# Nanobody mutations against a Sphingomonas response regulator

The target is a two-component system response regulator from Sphingomonas.

Target sequence: MAKKVLVVEDNELNLKLFCDLLRAHDWAAEPVRDGREAVERARAFRPDLIVMDIQMPHVTGYELILALKADAELRRIPIMAVTAYAGRDDEDRIRGAGADAYVSKPISLARFMDSVNRLA

Starting nanobody, numbered sequentially along the chain: DVQLVESGGGLVHPGGSLRLSCAASGRTSSIKVMGWFRQAPGKDREFVAAIILKQQFIYYADSVQGRFTISRDNDKNSVYLQMNSLKPEDTAVYYCAARTEVSLAFGPEDYDYWGRGTQVTVSS

Co-folded model of the target and the binder:
């Protein structure tokens, strides 16, 4: 059975890029454009991994990581955070919320897949 | 309607470094991906590195991974290729290329615009 990944990203082209990349590496990718749906979509899809873009309108990925890690069922799912934020304080905050990996932009294919494989 | 101009080529000894630049002009708003290919004498043009500009996503050929770094300036009209730990097998004409669609593209046939190339020679 293919491993399942939920990809939370508000930009349609970014979402397609990440999903296409993951599918090319034998992941079953489920896209979520609206971050407000992320928790319910994770519950329904039951992913083995969540790829979370931190910079989103309406709800931040930081808030979503906190919500996912507070949920008894969902907290076991590894979360890889993807962000434009490069500061050490931002990384500490995201990891403190419960992110299992942190990848800042610009994102290399090698670093992206290395992080995905490390969390699988 | 898009012009790409490379610069920064030259002669360097093994282990050395060079930085290539590619300046884009014309209808640059259509450009979604910029990258580098190279062609050694008697060989096919091969992929080196690319950046998906707005997505800030970068990718490399296996042969240059860890030695070469692609980057862009903030004005979005120029990309750079920092080449470190150069080897004789890196000797080639290096071409800047651009693509108008957002995707991972590795083949020369996937790129819409090309520069004239700049020579890189790695020799002791």
């Amino acid at each position: 059975m293919a491993k399942k990944v939920l990809v939370v990203e508000d930009n349609e082209l970014n979402l397609k890029l990440f999903c296409d990349l993951l599918r090319a590496h034998d992941w079953a990718a489920e896209p979520v454009r609206d971050g407000r749906e992320a928790v319910e979509r994770a519950r329904a899809f039951r992913p083995d991994l969540i790829v979370m873009d931190i910079q989103m309108p309406h709800v931040t990925g930081y808030e979503l990581i906190l919500a996912l890690k507070a949920d008894a069922e969902l907290r076991r799912i590894p979360i890889m955070a993807v962000t434009a934020y490069a500061g050490r304080d931002d990384e500490d905050r995201i990891r403190g919320a419960g992110a299992d990996a942190y990848v800042s932009k610009p994102i290399s294919l090698a670093r992206f897949m290395d992080s995905v494989n490390r969390l699988a | 309607d898009v012009q790409l101009v490379e610069s920064g080529g030259g002669l360097v000894h093994p282990g050395g470094s060079l930085r290539l630049s590619c300046a884009a002009s014309g209808r640059t708003s259509s450009i979604k991906v910029m990258g580098w290919f190279r062609q050694a004498p008697g060989k096919d043009r091969e992929f080196v590195a690319a950046i998906i500009l707005k997505q800030q996503f970068i990718y490399y050929a296996d042969s240059v991974q860890g030695r070469f770094t692609i980057s862009r300036d903030n004005d979005k009209n120029s990309v750079y290729l920092q080449m470190n730990s150069l080897k004789p097998e890196d000797t080639a004409v290096y071409y800047c290329a651009a693509r108008t669609e957002v995707s991972l593209a590795f083949g020369p046939e996937d790129y819409d615009y090309w520069g004239r190339g700049t020579q890189v020679t790695v020799s002791s």

All structures and binding effects described here are computed, and however plausible, none has been measured.

## Step 1: L104F

Leu104, in the binder's CDR3, rests against the target's helical residues Leu17 and Leu21. When it comes to L104F, predicted binding improves, and this design becomes the reference. Phe104 keeps both contacts and reaches target Leu109, which the binder's Phe57 no longer touches. The larger ring probably covers this hydrophobic patch more fully.

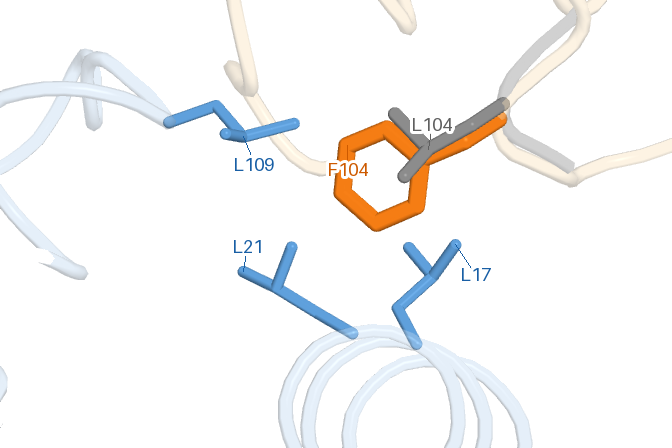
L104F beside target Leu17, Leu21 and Leu109, with the old side chain gray, the new one orange and target residues blue. The close-ups each come from a single predicted structure, whose polar contacts are dashed; the text goes by what most predictions agree on, which may be fewer bonds.

## Step 2: Q56K

Gln56, in the binder's CDR2, lies against target Lys105 and Pro106 and makes a backbone-to-backbone hydrogen bond with Ile107. Given Q56K, the binder is predicted to bind less well, so the mutation is dropped. Lys56 retains all these contacts, which therefore do not explain the loss. A positive charge near target Lys105 may be unfavorable.

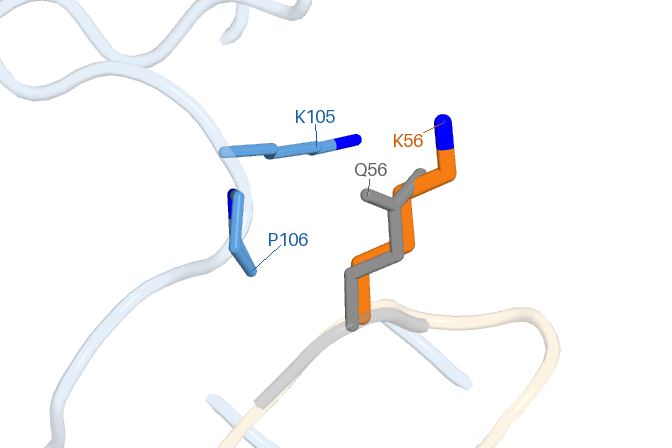
Q56K with target Lys105 and Pro106.

## Step 3: Y59L

The binder's Tyr59, also in CDR2, touches target Leu109. Following Y59L, computed binding is greatly reduced, and the reference stands. No reliable bound arrangement emerges. Leucine is hydrophobic too, so the reach or flat shape of the tyrosine ring may be what counts.

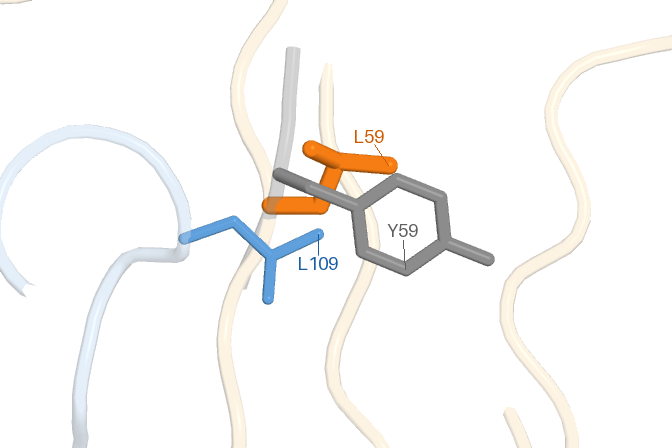
Y59L with target Leu109.

## Step 4: Q55N

In the reference, CDR2 residue Gln55 sits against target Asn14 and Leu17. Modeling suggests that with Q55N the binder loses much of its affinity, and Gln55 stays. The variant cannot be placed on the target with confidence. Asparagine offers the same amide on a chain one carbon shorter, which suggests that length matters for reaching the target helix.

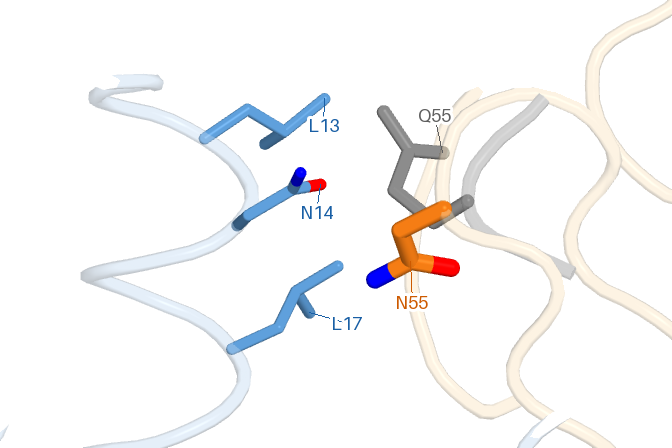
Q55N with target Leu13, Asn14 and Leu17.

## Step 5: F104N

The binder's Phe104 covers target Leu17, Leu21 and Leu109. Assuming the binder acquires F104N, the complex is expected to be far less stable, so Phe104 remains. The model finds no convincing way to dock this variant. Both leucine and phenylalanine support an interface here, whereas a small polar amide probably covers the target's leucines poorly and finds no hydrogen-bond partner among their side chains.

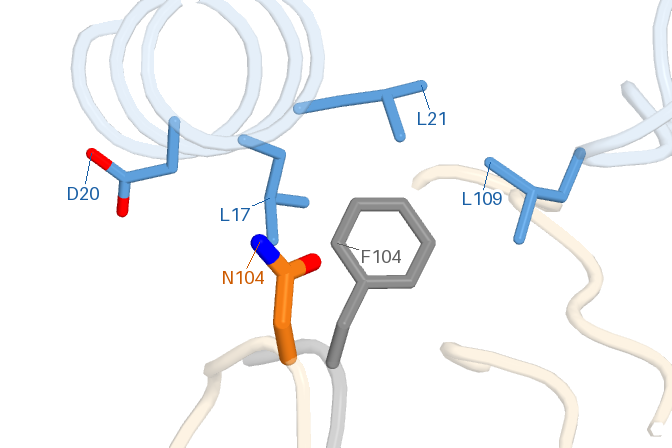
F104N with target Leu17, Asp20, Leu21 and Leu109.

## Step 6: V102G

Val102, in the binder's CDR3, only grazes target Leu13 and Leu17. With V102G, predicted binding gets much worse, and the reference is unchanged. The bound position becomes uncertain. Such light contacts hardly explain so large a loss. Glycine also frees the backbone, so valine may help hold the loop in a shape that presents Phe104.

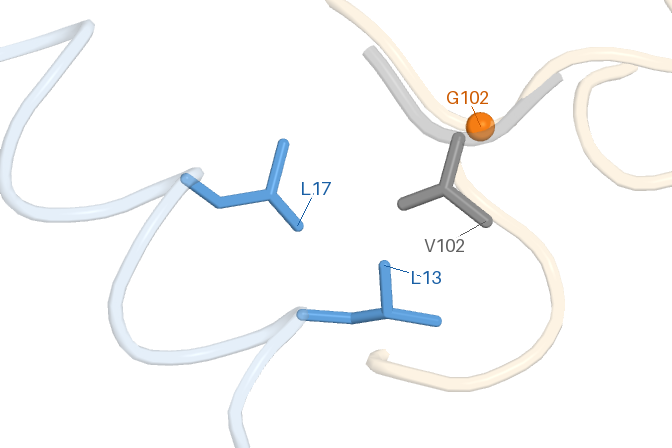
The V102G variant laid onto the reference pose, with target Leu13 and Leu17.

## Step 7: F57L

The binder's Phe57, in CDR2, nestles among target Leu17, Phe18, Leu21 and Ile107. If the binder is given F57L, it is expected to bind far more weakly, and the mutation is set aside. No dependable complex is predicted. Leucine preserves hydrophobicity but is smaller and not flat, so it probably leaves this site between helix and loop underfilled.

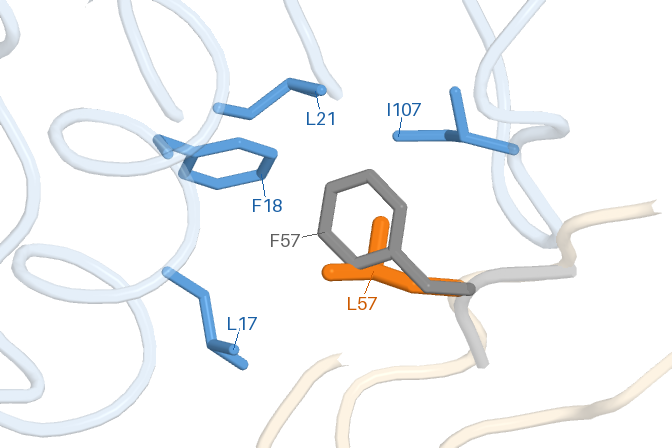
F57L with target Leu17, Phe18, Leu21 and Ile107.

## Step 8: I58Y

Ile58, in the binder's CDR2, forms backbone-to-backbone hydrogen bonds with target Ile107 and Leu109 and leans on Ser108. After I58Y, modeled binding is essentially unaltered, and the reference keeps Ile58. Tyr58 preserves these interactions and adds packing against target Pro106 and Ile107. The extra contact brings no clear benefit, perhaps because this position binds mainly through its backbone.

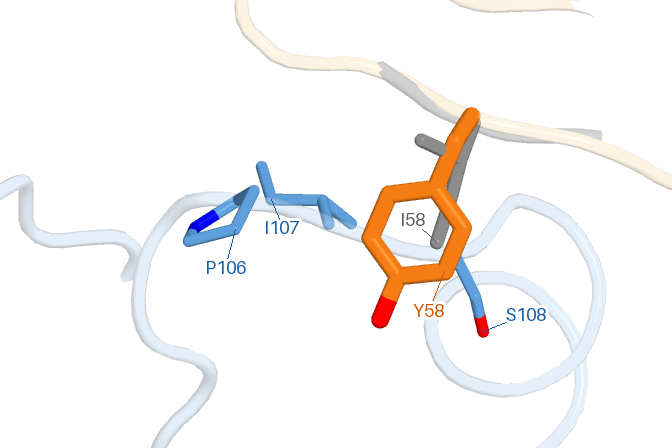
I58Y with target Pro106, Ile107 and Ser108.

## Step 9: I58M

This mutation replaces the same binder isoleucine, with its backbone bonds and its contact with target Ser108. Modeling suggests that upon I58M the binder retains about the same affinity, so the reference does not change. Met58 keeps the hydrogen bonds and touches target Pro106, Ile107 and Ser108, while the binder's Phe57 picks up Ser108 and Leu109. Again, more contacts do not translate into a predicted gain.

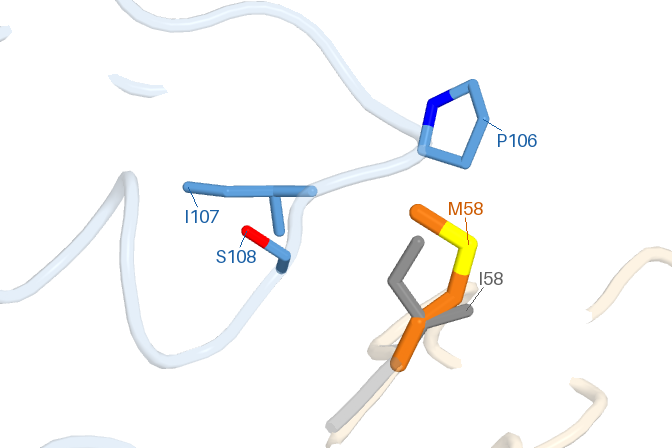
I58M with target Pro106, Ile107 and Ser108.

## Step 10: I52K

The binder's Ile52, in CDR2, presses against target Leu17. Should the binder acquire I52K, the complex is predicted to be much less stable, and Ile52 is retained. The variant has no well-defined position on the target. Binder residues 55, 57, 102 and 104 also gather around Leu17, so lysine would likely bring a charge into a sheltered, largely nonpolar spot.

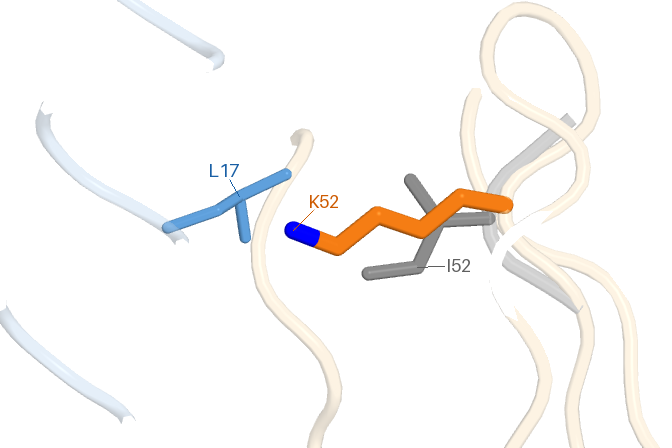
The I52K variant laid onto the reference pose, with target Leu17.

## Step 11: F57P

The ring of binder Phe57 contacts target Leu17, Phe18, Leu21 and Ile107. When it comes to F57P, computed binding falls sharply, and the reference stands. No trustworthy docking results. Like leucine, proline probably fills too little of the site. It also constrains the backbone and could distort the stretch where binder residues 56 and 58 hydrogen-bond to the target.

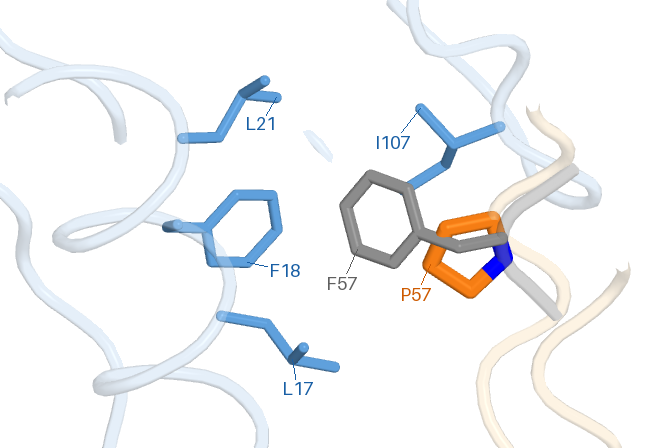
The F57P variant laid onto the reference pose, with target Leu17, Phe18, Leu21 and Ile107.

## Step 12: F57W

The starting point is again binder Phe57, set among target Leu17, Phe18, Leu21 and Ile107. Given F57W, the binder is predicted to bind far better, and the design carrying L104F/F57W becomes the reference. Trp57 keeps the old contacts, extends to target Leu109 and Phe112, and hydrogen-bonds to Asn14. The indole seems to suit the site in two ways: its broad surface fills more hydrophobic space, and its ring NH can donate a hydrogen bond. This fits the predicted losses with smaller side chains.

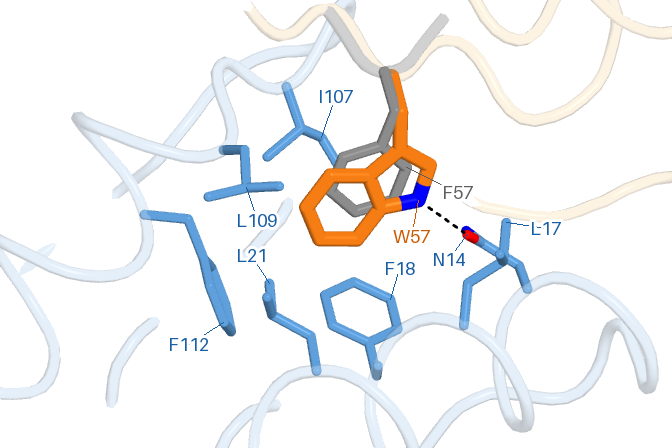
F57W with target Asn14, Leu17, Phe18, Leu21, Ile107, Leu109 and Phe112.

## Step 13: I58V

In the new reference, binder Ile58 still bonds to the backbone of target Ile107 and Leu109 and touches Ser108. Following I58V, predicted binding is about the same, and the mutation is not carried forward. Val58 makes the same contacts, so isoleucine's extra carbon appears dispensable.

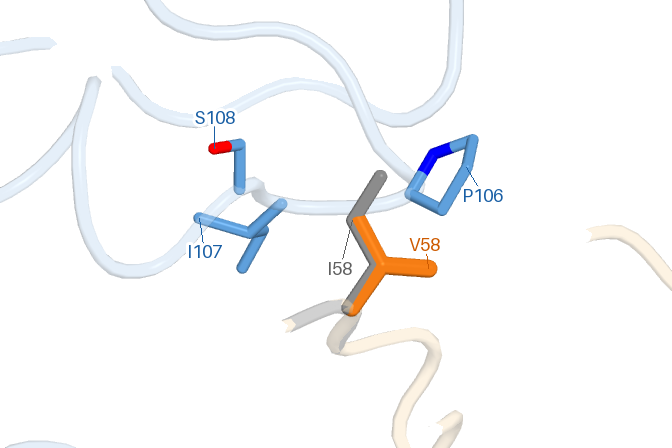
I58V with target Pro106, Ile107 and Ser108.

## Step 14: S103D

Ser103, in the binder's CDR3, just brushes target Leu17. Modeling suggests that the binder roughly holds its affinity with S103D, and the reference keeps serine. Asp103 lands close to target Asp20, pairing like charges without an evident penalty. Exposure to solvent at the interface edge, or nearby target Lys16, may soften the repulsion.

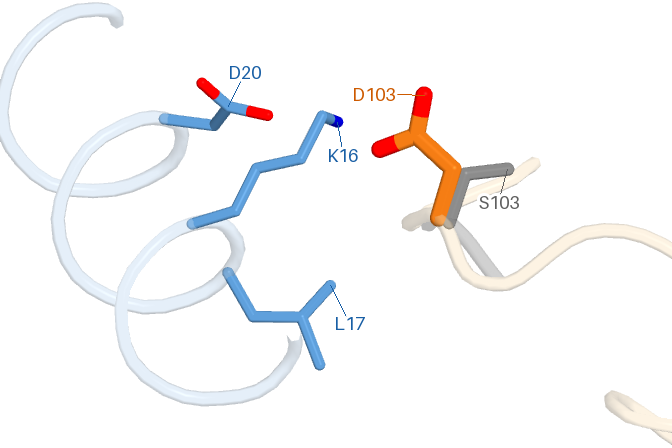
S103D with target Lys16, Leu17 and Asp20.

## Step 15: I58T

Binder Ile58 pairs through its backbone with target Ile107 and Leu109, with Ser108 alongside. Assuming I58T, the modeled complex is far less stable, so Ile58 stays. The binder adopts a different pose, in which Thr58 loses those interactions and instead makes a backbone hydrogen bond to target Lys16. Threonine is close to valine in size and shape, which points to polarity as the cause. The position may need substantial nonpolar character, which tyrosine's ring supplies despite its own hydroxyl.

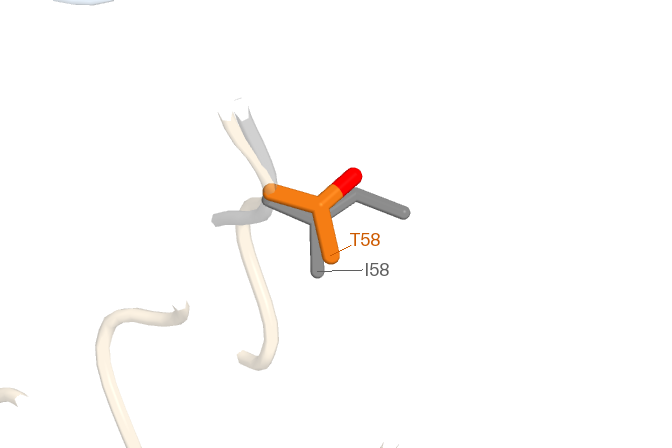
I58T with the old binder laid onto the new pose, and no target residue close enough to be drawn.

## Step 16: Q56V

The binder's Gln56 lies along target Lys105 and Pro106, its backbone bonded to Ile107. With Q56V, predicted binding gets worse, and the reference is unchanged. Val56 keeps the backbone bond and the Pro106 contact but no longer reaches Lys105, and binder Trp57 loses its hydrogen bond to target Asn14. Taken with Q56K, this suggests that a long, uncharged side chain fits best.

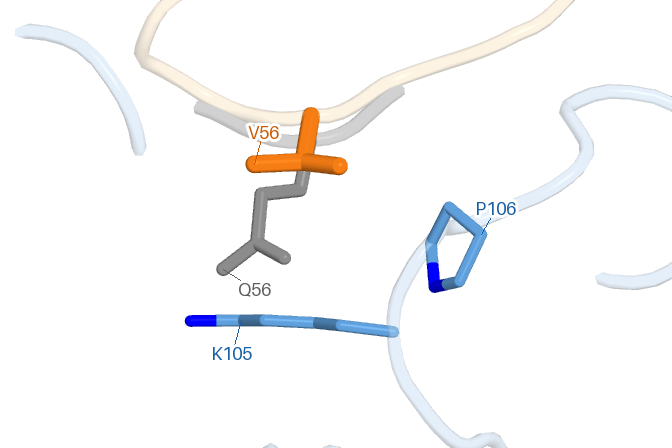
Q56V with target Lys105 and Pro106.

## Step 17: W57N

Binder Trp57 hydrogen-bonds to target Asn14 and contacts Leu17, Phe18, Leu21, Ile107, Leu109 and Phe112. If the binder is given W57N, it is expected to bind far worse, and Trp57 is kept. The model settles on no credible complex. Asparagine can donate a hydrogen bond, but that apparently cannot replace a large aromatic surface.

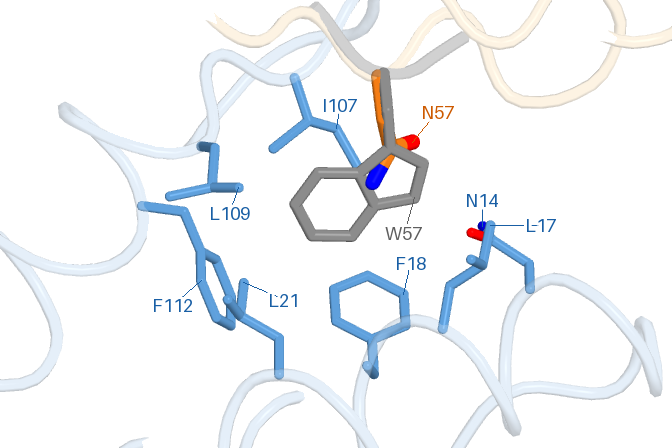
The W57N variant laid onto the reference pose, with target Asn14, Leu17, Phe18, Leu21, Ile107, Leu109 and Phe112.

## The resulting design: F57W/L104F

The best design carries F57W/L104F. It is predicted to bind far better than the starting nanobody, and its interface is modeled with confidence.

Final sequence: DVQLVESGGGLVHPGGSLRLSCAASGRTSSIKVMGWFRQAPGKDREFVAAIILKQQWIYYADSVQGRFTISRDNDKNSVYLQMNSLKPEDTAVYYCAARTEVSFAFGPEDYDYWGRGTQVTVSS

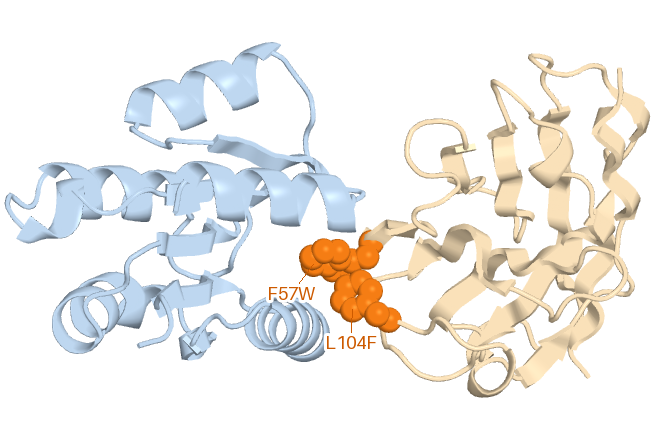
The whole final complex, with the target pale blue, the binder pale orange and the side chains that differ from the start as orange spheres.

## What this target wants from a binder

The predictions favor large aromatic side chains on the target's hydrophobic patch around Leu17, Phe18, Leu21, Ile107, Leu109 and Phe112. Binder position 57 is central and does best with tryptophan, which also bonds to target Asn14. Position 104 prefers phenylalanine to leucine. Around them, the models favor keeping binder Ile52 against target Leu17, Tyr59 against Leu109, and Val102 by Leu13 and Leu17, although only one alternative is tested at each.

CDR2 also holds the target's Ile107 to Leu109 loop through the backbones of binder residues 56 and 58. Glutamine is favored at 55 and 56, apparently for its reach and, at 56, its neutrality. Position 58 tolerates isoleucine, valine, methionine or tyrosine, and position 103 accepts serine or aspartate, with no predicted gain from switching.

The predictions argue against smaller side chains at 55, 57 and 59, lysine at 52 or 56, valine at 56, threonine at 58, glycine at 102 and asparagine at 104.